# Reading a nanobody interface on a Bacillales GRAM domain

What belongs opposite the one arginine in a binding site made mostly of small, greasy and polar residues? Keep that in mind as we take a nanobody apart, one substitution at a time. The target is a GRAM domain-containing protein from Bacillales.

Target sequence: MVVSLEVGENFLVEKTPANLFKGLEAVGGHLTITDKRLIFKAHKLNIQGGTTEILFSDIASIDKASTLKIIPNRMIVKMKDGKEYKFVVYKRDKLVQLITDQLQ

Starting nanobody, the first baseline: QVQLQESGGGLVQPGGSLRLSCIASGRVSNSLLFGWFRQVPGKERTFVSGINWSNGGTYYVNSVKGRFTISRDRAKNTVYLQMNSLKPEDTAVYYCAAILLVTEEAYWGQGTQVTVSS

Structure prediction before any mutation:
């Protein structure tokens, strides 16, 4: 799956492995981070949709979490409208810092 | 809902190598994280390494970084732990776990003994 950039938009991270929580499922896919947005693309384009886009302008905060309080692999994107997106990611601290820098 | 069977443990000299295998059956899904844990008698199980089933992302405790490598073979529903440069402090029963990422429910194997003689 290929992300098409808008004019003036630049990639920061391309296709890093991730899961997005949808109900009781941790949907596998890849996360791309640009200077404007997060784009999650599922490995399999299923009924729940294959692409989730989150604009930085819509984000209130990013929080860290861990699986079993041991594995530092979760980031929680809290939206200004109160919605949350919960991701499992690789190199969680680096990704959270990179996104946080963009929100300023 | 997931059954796990470990193998590959044994007796090895310091500096030696072993490869552990964990074969999964039942409802193996992309919502699982697989982990290796180890337990010394009289102590709690501790995390060693983990791998995200869907994307292959890996996690290691500092004491094993550079010496242990976790991997998976999706076609064989198998997770491996390659253990190199083994030390006496690596002696433990090693357990494979399958952990549901959303609920954190865990399924455990029965363990395999690794003994590194001094």
């Amino acid at each position: 799956m290929v992300v098409s950039l808008e004019v003036g938009e630049n990639f920061l991270v391309e296709k890093t492995p991730a899961n997005l929580f949808k109900g009781l499922e941790a949907v596998g896919g890849h996360l791309t981070i640009t200077d404007k947005r997060l784009i999650f693309k599922a490995h399999k384009l299923n009924i729940q949709g294959g692409t989730t886009e989150i604009l930085f302008s819509d984000i209130a905060s990013i929080d860290k979490a861990s699986t079993l309080k041991i594995i530092p692999n979760r980031m929680i994107v809290k939206m200004k409208d109160g919605k949350e997106y919960k991701f499992v990611v690789y190199k969680r601290d680096k990704l959270v810092q990179l996104i946080t820098d963009q929100l300023q | 809902q997931v059954q796990l069977q470990e193998s590959g443990g044994g007796l090895v000299q310091p500096g030696g190598s072993l490869r552990l295998s964990c074969i999964a059956s039942g409802r193996v899904s992309n919502s699982l994280l697989f982990g290796w844990f180890r337990q010394v008698p009289g102590k709690e199980r501790t995390f060693v390494s983990g791998i995200n089933w869907s994307n292959g992302g890996t996690y290691y405790v500092n004491s094993v970084k550079g010496r242990f490598t976790i991997s998976r073979d999706r076609a064989k529903n198998t997770v491996y732990l390659q253990m190199n440069s083994l030390k006496p402090e690596d002696t433990a029963v090693y357990y494979c776990a399958a952990i549901l990422l959303v609920t954190e429910e865990a399924y455990w194997g029965q363990g395999t003994q690794v003994t590194v003689s001094s």

Both chains are numbered sequentially as shown, not by an antibody scheme. Every structure and outcome here is a structure prediction model's opinion of the interface; none is a laboratory measurement.

The arginine is the target's Arg74. In the starting model, the binder's Glu104 forms a salt bridge with it. Around this pair, CDR3 covers target residues from Phe21 to Ala26, while CDR2 reaches toward Pro17, Asn19 and Ile71. Each variant is judged against the current baseline and replaces it only if predicted to be better.

## CDR3 and its CDR2 neighbour

Q: Leu101 sits in the middle of CDR3. What happens with Leu101 to Gly, which removes the whole side chain?

A: The substitution is predicted to impair binding severely. Leu101 packs against the target's Phe21, Ala26 and Val88, and its backbone hydrogen-bonds to Arg74. For Gly101 the model offers no pose it trusts. Glycine has no side chain to fill that greasy patch, which probably matters.

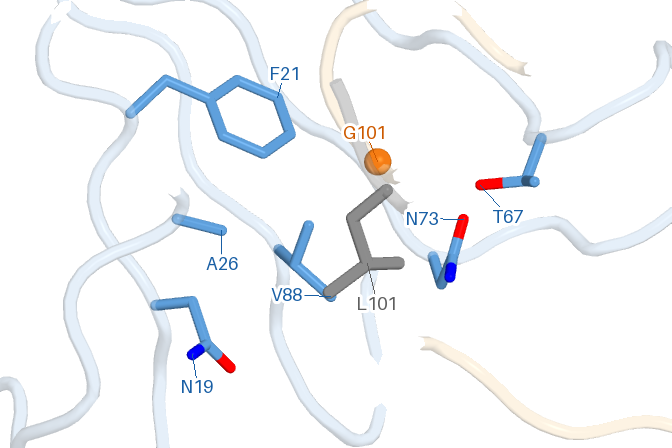
Leu101 to Gly, with the old side chain gray, the new residue orange and target residues including Phe21, Ala26 and Val88 blue. Here and below, any dashes link polar atoms that lie close in one sampled model; some don't hold up in repeat predictions, and the text doesn't count them.

Q: Ile99 lies earlier in CDR3. How does Ile99 to Tyr, a larger aromatic, compare?

A: The modelled interface deteriorates. Yet both side chains pack on the target's Leu68, so the listed contacts don't explain the loss.

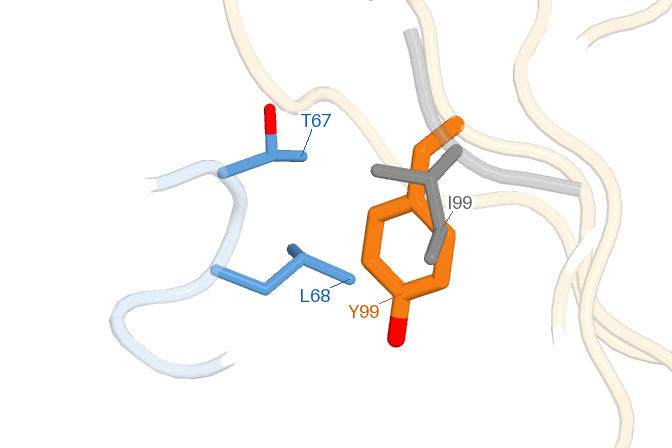
Ile99 to Tyr, beside target residues Thr67 and Leu68.

Q: Tyr59 is at the end of CDR2. What if it goes from Tyr59 to Pro?

A: This variant is predicted to impair binding. Tyr59 packs on the target's Ile71 and Asn73 and hydrogen-bonds to the backbone of Val89; Pro59 touches only Tyr90. Elsewhere, Phe37 gains contact with Ile71, but Ser31 loses its hydrogen bond to Ala26. Losing the aromatic ring is a likely part of the cost.

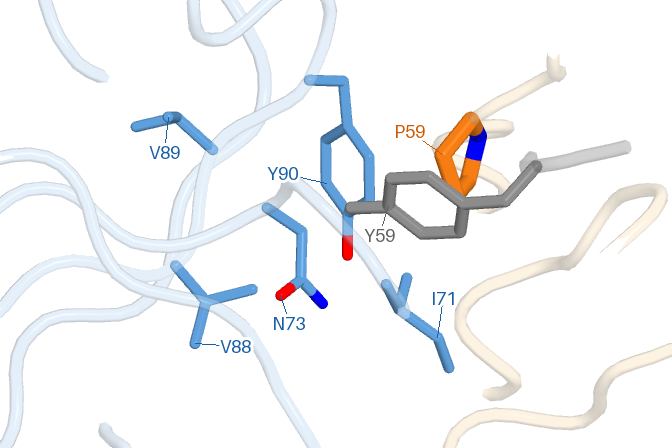
Tyr59 to Pro, with target residues Ile71, Asn73, Val89 and Tyr90 among those drawn.

## From CDR1 across to the arginine

Q: Ser31 belongs to CDR1. Does Ser31 to Val, similar in size but greasy, serve as well?

A: The modelled interface deteriorates badly. Ser31 packs on the target's Ala26 and its side chain hydrogen-bonds to that residue's backbone. Valine cannot make such a bond, a plausible reason why no dependable pose emerges.

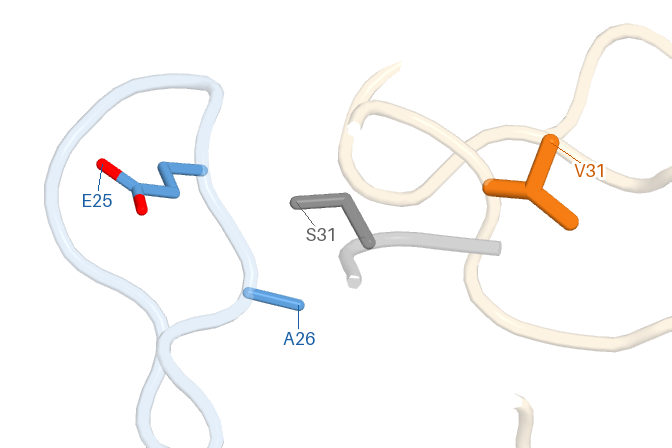
Ser31 to Val, laid onto the earlier design's pose, near target residues Glu25 and Ala26.

Q: Now the arginine's partner, in late CDR3. What does Glu104 to Gly do?

A: A large loss is predicted. Glu104 bridges to Arg74, hydrogen-bonds to the backbone of Leu68, and packs on Thr67, Leu68 and Arg74. With Gly104 the model cannot commit to an arrangement. Removing the negative charge opposite Arg74 probably contributes.

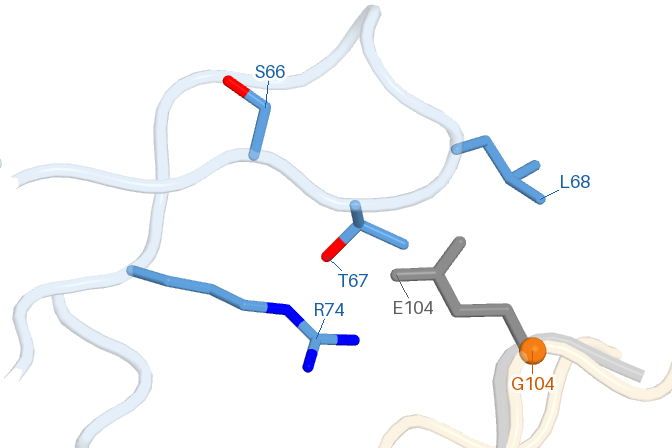
Glu104 to Gly, with target residues Ser66, Thr67, Leu68 and Arg74.

Q: Back to CDR2: could Tyr59 to Arg replace the ring with a long, charged chain?

A: It is predicted to impair binding. Arg59 packs on the target's Pro72, giving up Tyr59's contacts with Ile71 and Asn73 and its bond to the Val89 backbone. Leu101 also loses Phe21. As with proline, the aromatic ring is gone, and that may be what hurts.

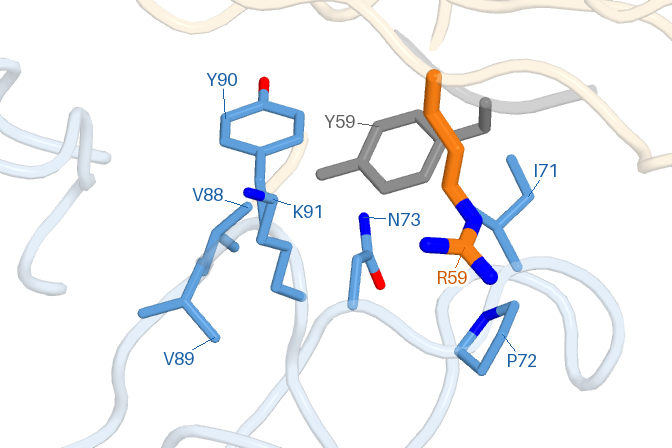
Tyr59 to Arg, with target residues including Ile71, Pro72, Asn73 and Val89.

Q: Thr103 neighbours Glu104 in CDR3. What does Thr103 to Trp, a very large substitution, bring?

A: The modelled interface deteriorates sharply. Thr103 only grazes the target's Leu24, and Trp103 yields no pose worth reading. The likeliest reason is bulk where a small residue sat.

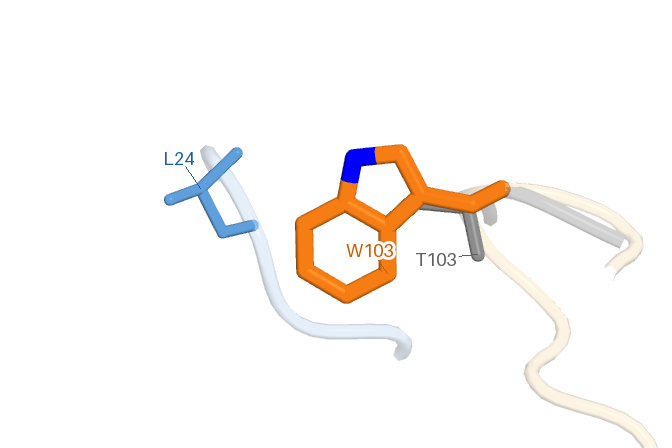
Thr103 to Trp, near target residue Leu24.

## The greasy contacts of CDR3 and CDR1

Q: Val102 to Ile adds a single carbon in CDR3. Does that register?

A: Yes: the variant is predicted to impair binding. Val102 packs on the target's Phe21, Leu24, Glu25 and Ala26, and Ile102 keeps all but Leu24. Perhaps even this small increase in size suits the spot less well.

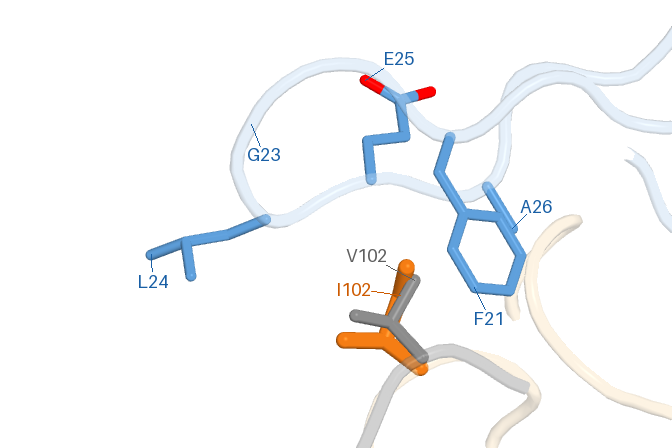
Val102 to Ile, among target residues Phe21, Gly23, Leu24, Glu25 and Ala26.

Q: In CDR1, Leu33 to Val goes the other way, trimming a carbon. And here?

A: The modelled interface deteriorates. Leu33 makes only marginal contact with the target's Ile71; Val33 does the same and grazes Asn73. Such faint contacts don't account for the result.

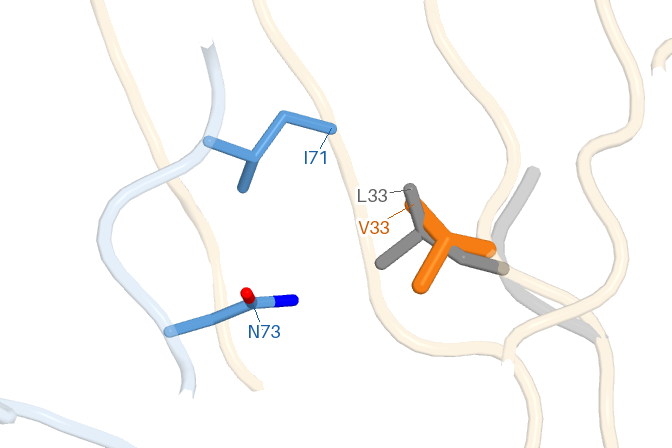
Leu33 to Val, near target residues Ile71 and Asn73.

Q: Glu104 to His keeps a polar side chain facing Arg74. Is polarity enough?

A: Not according to the model, which predicts a large loss. Glu104's salt bridge with Arg74 and its bond to the Leu68 backbone have no visible successor, since no reliable pose appears. Like glycine, histidine lacks the negative charge, which fits the outcome.

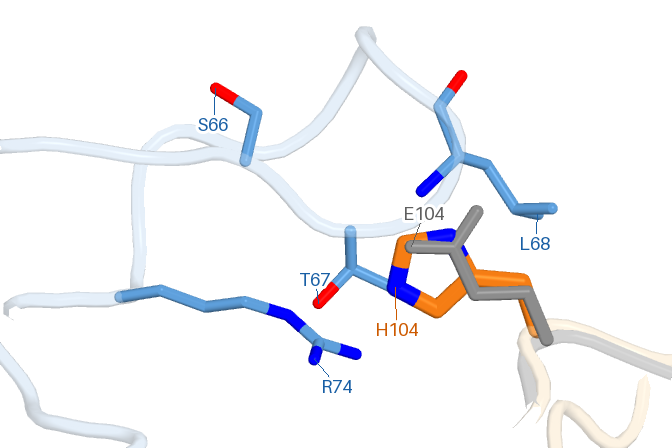
Glu104 to His, with target residues Ser66, Thr67, Leu68 and Arg74.

## CDR2's ring, then CDR3 and CDR1 again

Q: What about Tyr59 to His, a smaller ring that is also more polar?

A: This substitution is predicted to improve binding, and His59 joins the baseline. It keeps Tyr59's packing on the target's Ile71 and Asn73 but drops the hydrogen bond to the Val89 backbone. Unlike proline and arginine, histidine is aromatic, which may help it hold that packing. Why it surpasses tyrosine, the contacts don't say.

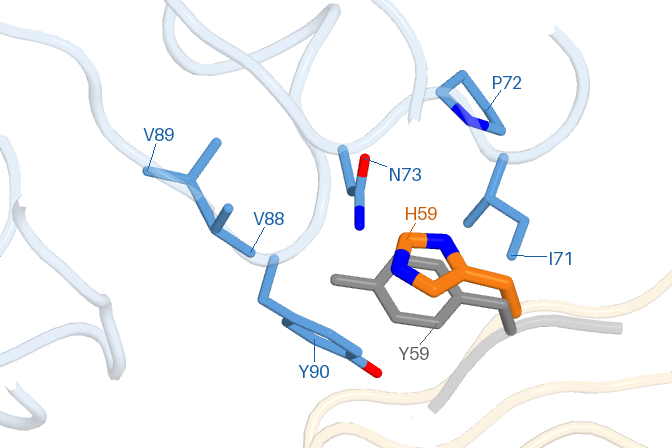
Tyr59 to His, with target residues including Ile71, Asn73 and Val89.

Q: On the new baseline, how does Val102 to Arg fare, long and positively charged?

A: Binding is predicted to be far weaker. Val102's packing on the target's Phe21, Glu25 and Ala26 disappears; Arg102 instead packs on Gly23 and Leu24 and hydrogen-bonds to the Gly23 backbone. Hydrogen bonds from Asn30 to Asn19 and from Ser31 to Ala26 are lost too. A charged chain is probably a poor substitute for a greasy one here.

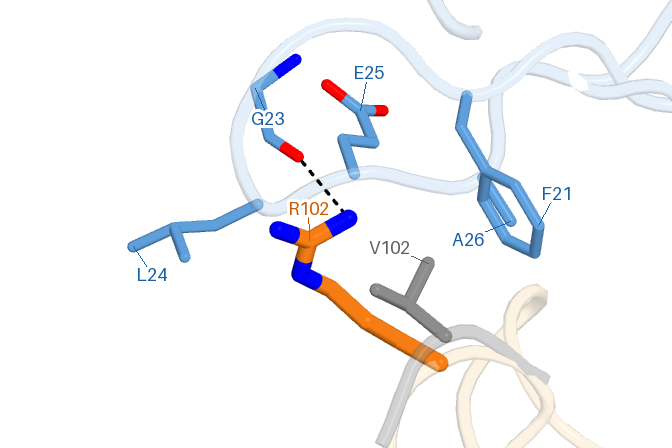
Val102 to Arg, among target residues Phe21, Gly23, Leu24, Glu25 and Ala26.

Q: And Leu33 to Pro, in CDR1?

A: The modelled interface deteriorates greatly. In the current baseline Leu33 packs on the target's Ile71, whereas Pro33 gives no settled pose. Proline's rigid backbone may disturb the loop, though no contacts are available to show it.

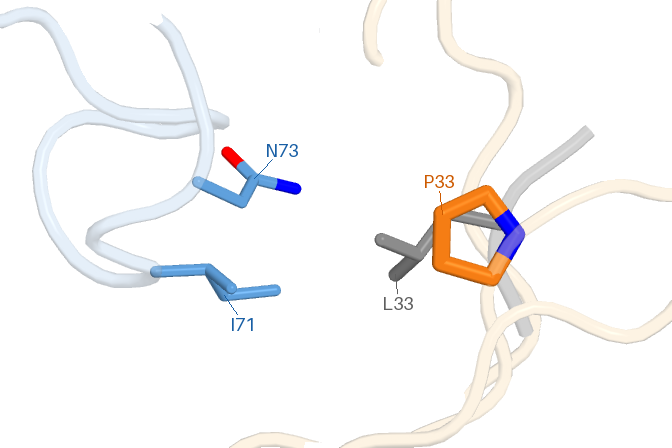
Leu33 to Pro, near target residues Ile71 and Asn73.

## The Pro17 edge and the arginine

Q: Asn55 lies at the tip of CDR2. What does Asn55 to Leu, polar to greasy, change?

A: The variant is predicted to improve binding, so Leu55 enters the baseline. Asn55 packs only on the target's Pro17; Leu55 covers Pro17, Ala18 and Asn19. Some contacts elsewhere vanish, including His59 with Asn73 and Leu101 with Val88. A greasy side chain beside proline and alanine is a sensible match.

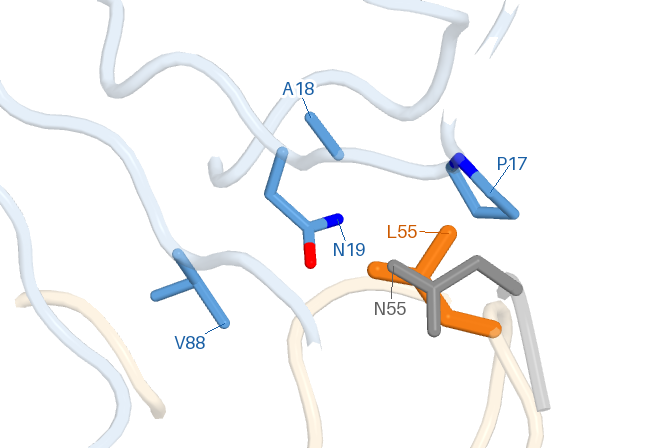
Asn55 to Leu, with target residues Pro17, Ala18, Asn19 and Val88.

Q: Glu104 to Arg reverses the charge facing Arg74. With what effect?

A: A severe loss is predicted. The salt bridge gives way to two positive charges close together, although Arg104 packs on Arg74 and hydrogen-bonds to the Ser66 backbone. Phe37 and His59 gain contacts as well, with Leu68 and Tyr90. Repulsion between like charges is the natural suspect.

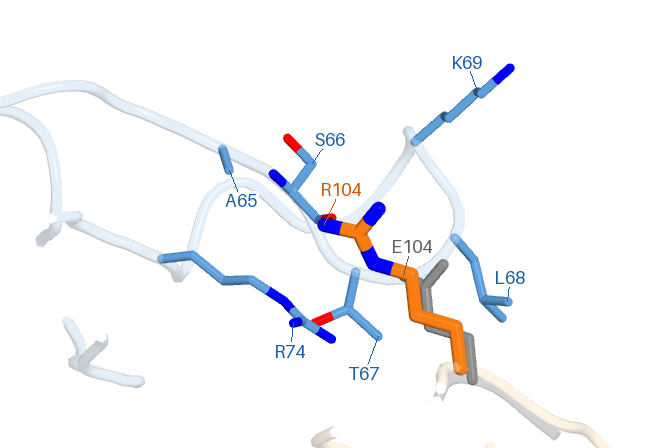
Glu104 to Arg, with target residues including Ser66, Leu68 and Arg74.

Q: Next door, what does Thr103 to Lys do with a long, flexible chain?

A: It is predicted to impair binding. Lys103 packs on the target's Leu24, which Thr103 barely reaches, so added contact is no guarantee of a gain. As with tryptophan, the larger side chain may simply not suit this position.

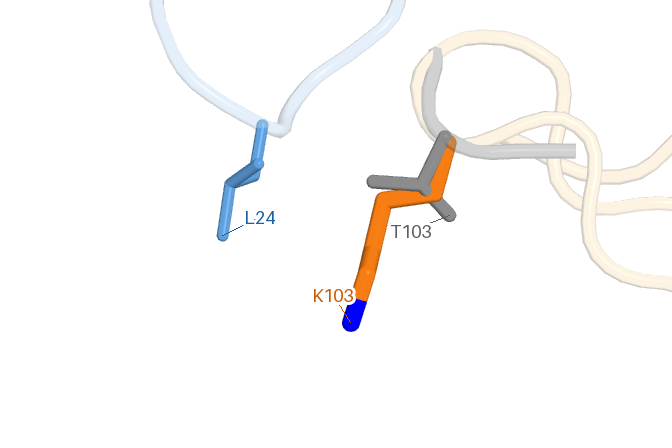
Thr103 to Lys, near target residue Leu24.

## CDR2 over Asn19 and the glycines

Q: Asn52 sits within CDR2. What follows from Asn52 to Phe, polar to aromatic?

A: The modelled interface deteriorates markedly. Asn52 hydrogen-bonds to the target's Asn19; Phe52 packs on Val88 instead. Phenylalanine's side chain cannot hydrogen-bond in that way, so an unanswered polar partner is a reasonable explanation.

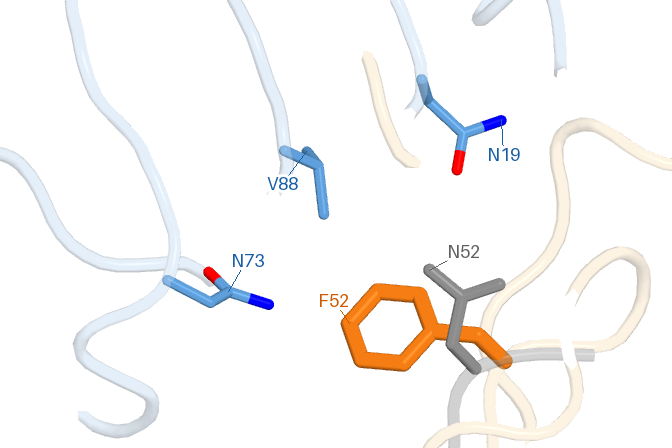
Asn52 to Phe, with target residues Asn19, Asn73 and Val88.

Q: Two positions along, what does Ser54 to Trp do with the largest side chain of all?

A: The substitution is predicted to improve binding, and Trp54 is carried forward. Ser54 scarcely meets the target's Asn19 in this baseline. Trp54 packs on Gly28, Gly29, His30 and His43, and hydrogen-bonds to the backbones of Ala18 and Gly29. Its broad aromatic surface probably helps by covering more of the target.

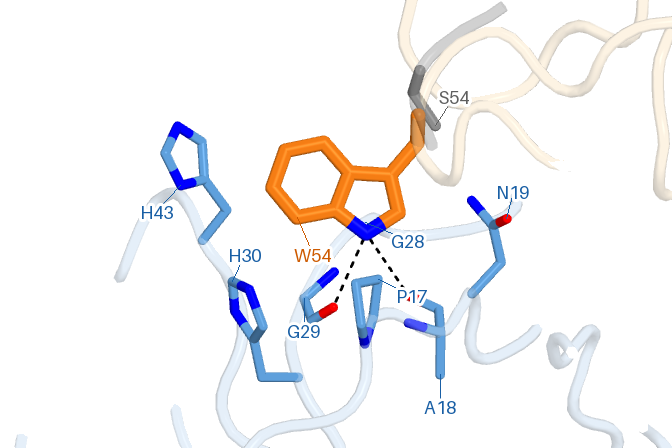
Ser54 to Trp, with target residues including Ala18, Gly28, Gly29, His30 and His43.

## The whole complex

The overall best is this baseline, carrying Tyr59 to His, Asn55 to Leu and Ser54 to Trp. It is predicted to bind far better than the starting nanobody, with a confidently modelled interface.

Final sequence: QVQLQESGGGLVQPGGSLRLSCIASGRVSNSLLFGWFRQVPGKERTFVSGINWWLGGTHYVNSVKGRFTISRDRAKNTVYLQMNSLKPEDTAVYYCAAILLVTEEAYWGQGTQVTVSS

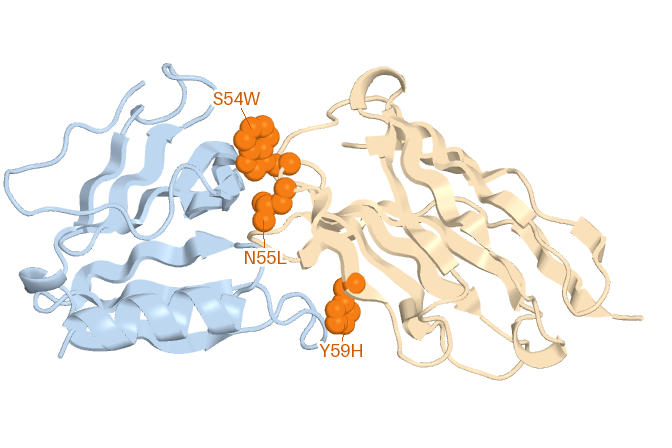
The whole final complex, target pale blue and binder pale orange, with the side chains that differ from the start as orange spheres.

## What this target wants from a binder

Opposite Arg74, the predictions favor an acid: Glu104 outranks glycine, histidine and arginine, all by a wide margin. Beside it, they favor keeping Thr103 small.

Around Phe21 and Ala26, they favor compact greasy side chains, with Leu101 over glycine and Val102 over isoleucine or arginine. Ile99 over Leu68 and Leu33 over Ile71 also outrank their tested replacements, for less obvious reasons.

Polar side chains are favored at Ser31, facing the Ala26 backbone, and at Asn52, facing Asn19. Each was tested with only one greasy replacement.

In CDR2, the predictions favor an aromatic ring at position 59, histidine above tyrosine, with leucine at 55 along Pro17 and Ala18. Tryptophan at 54 suits the glycines and histidines, though it was tried only with His59 and Leu55 already present.

What they disfavor is losing the charge at 104, adding bulk at 103, or putting proline at 33 or 59. A new contact is worth little, by these predictions, if it costs a better one.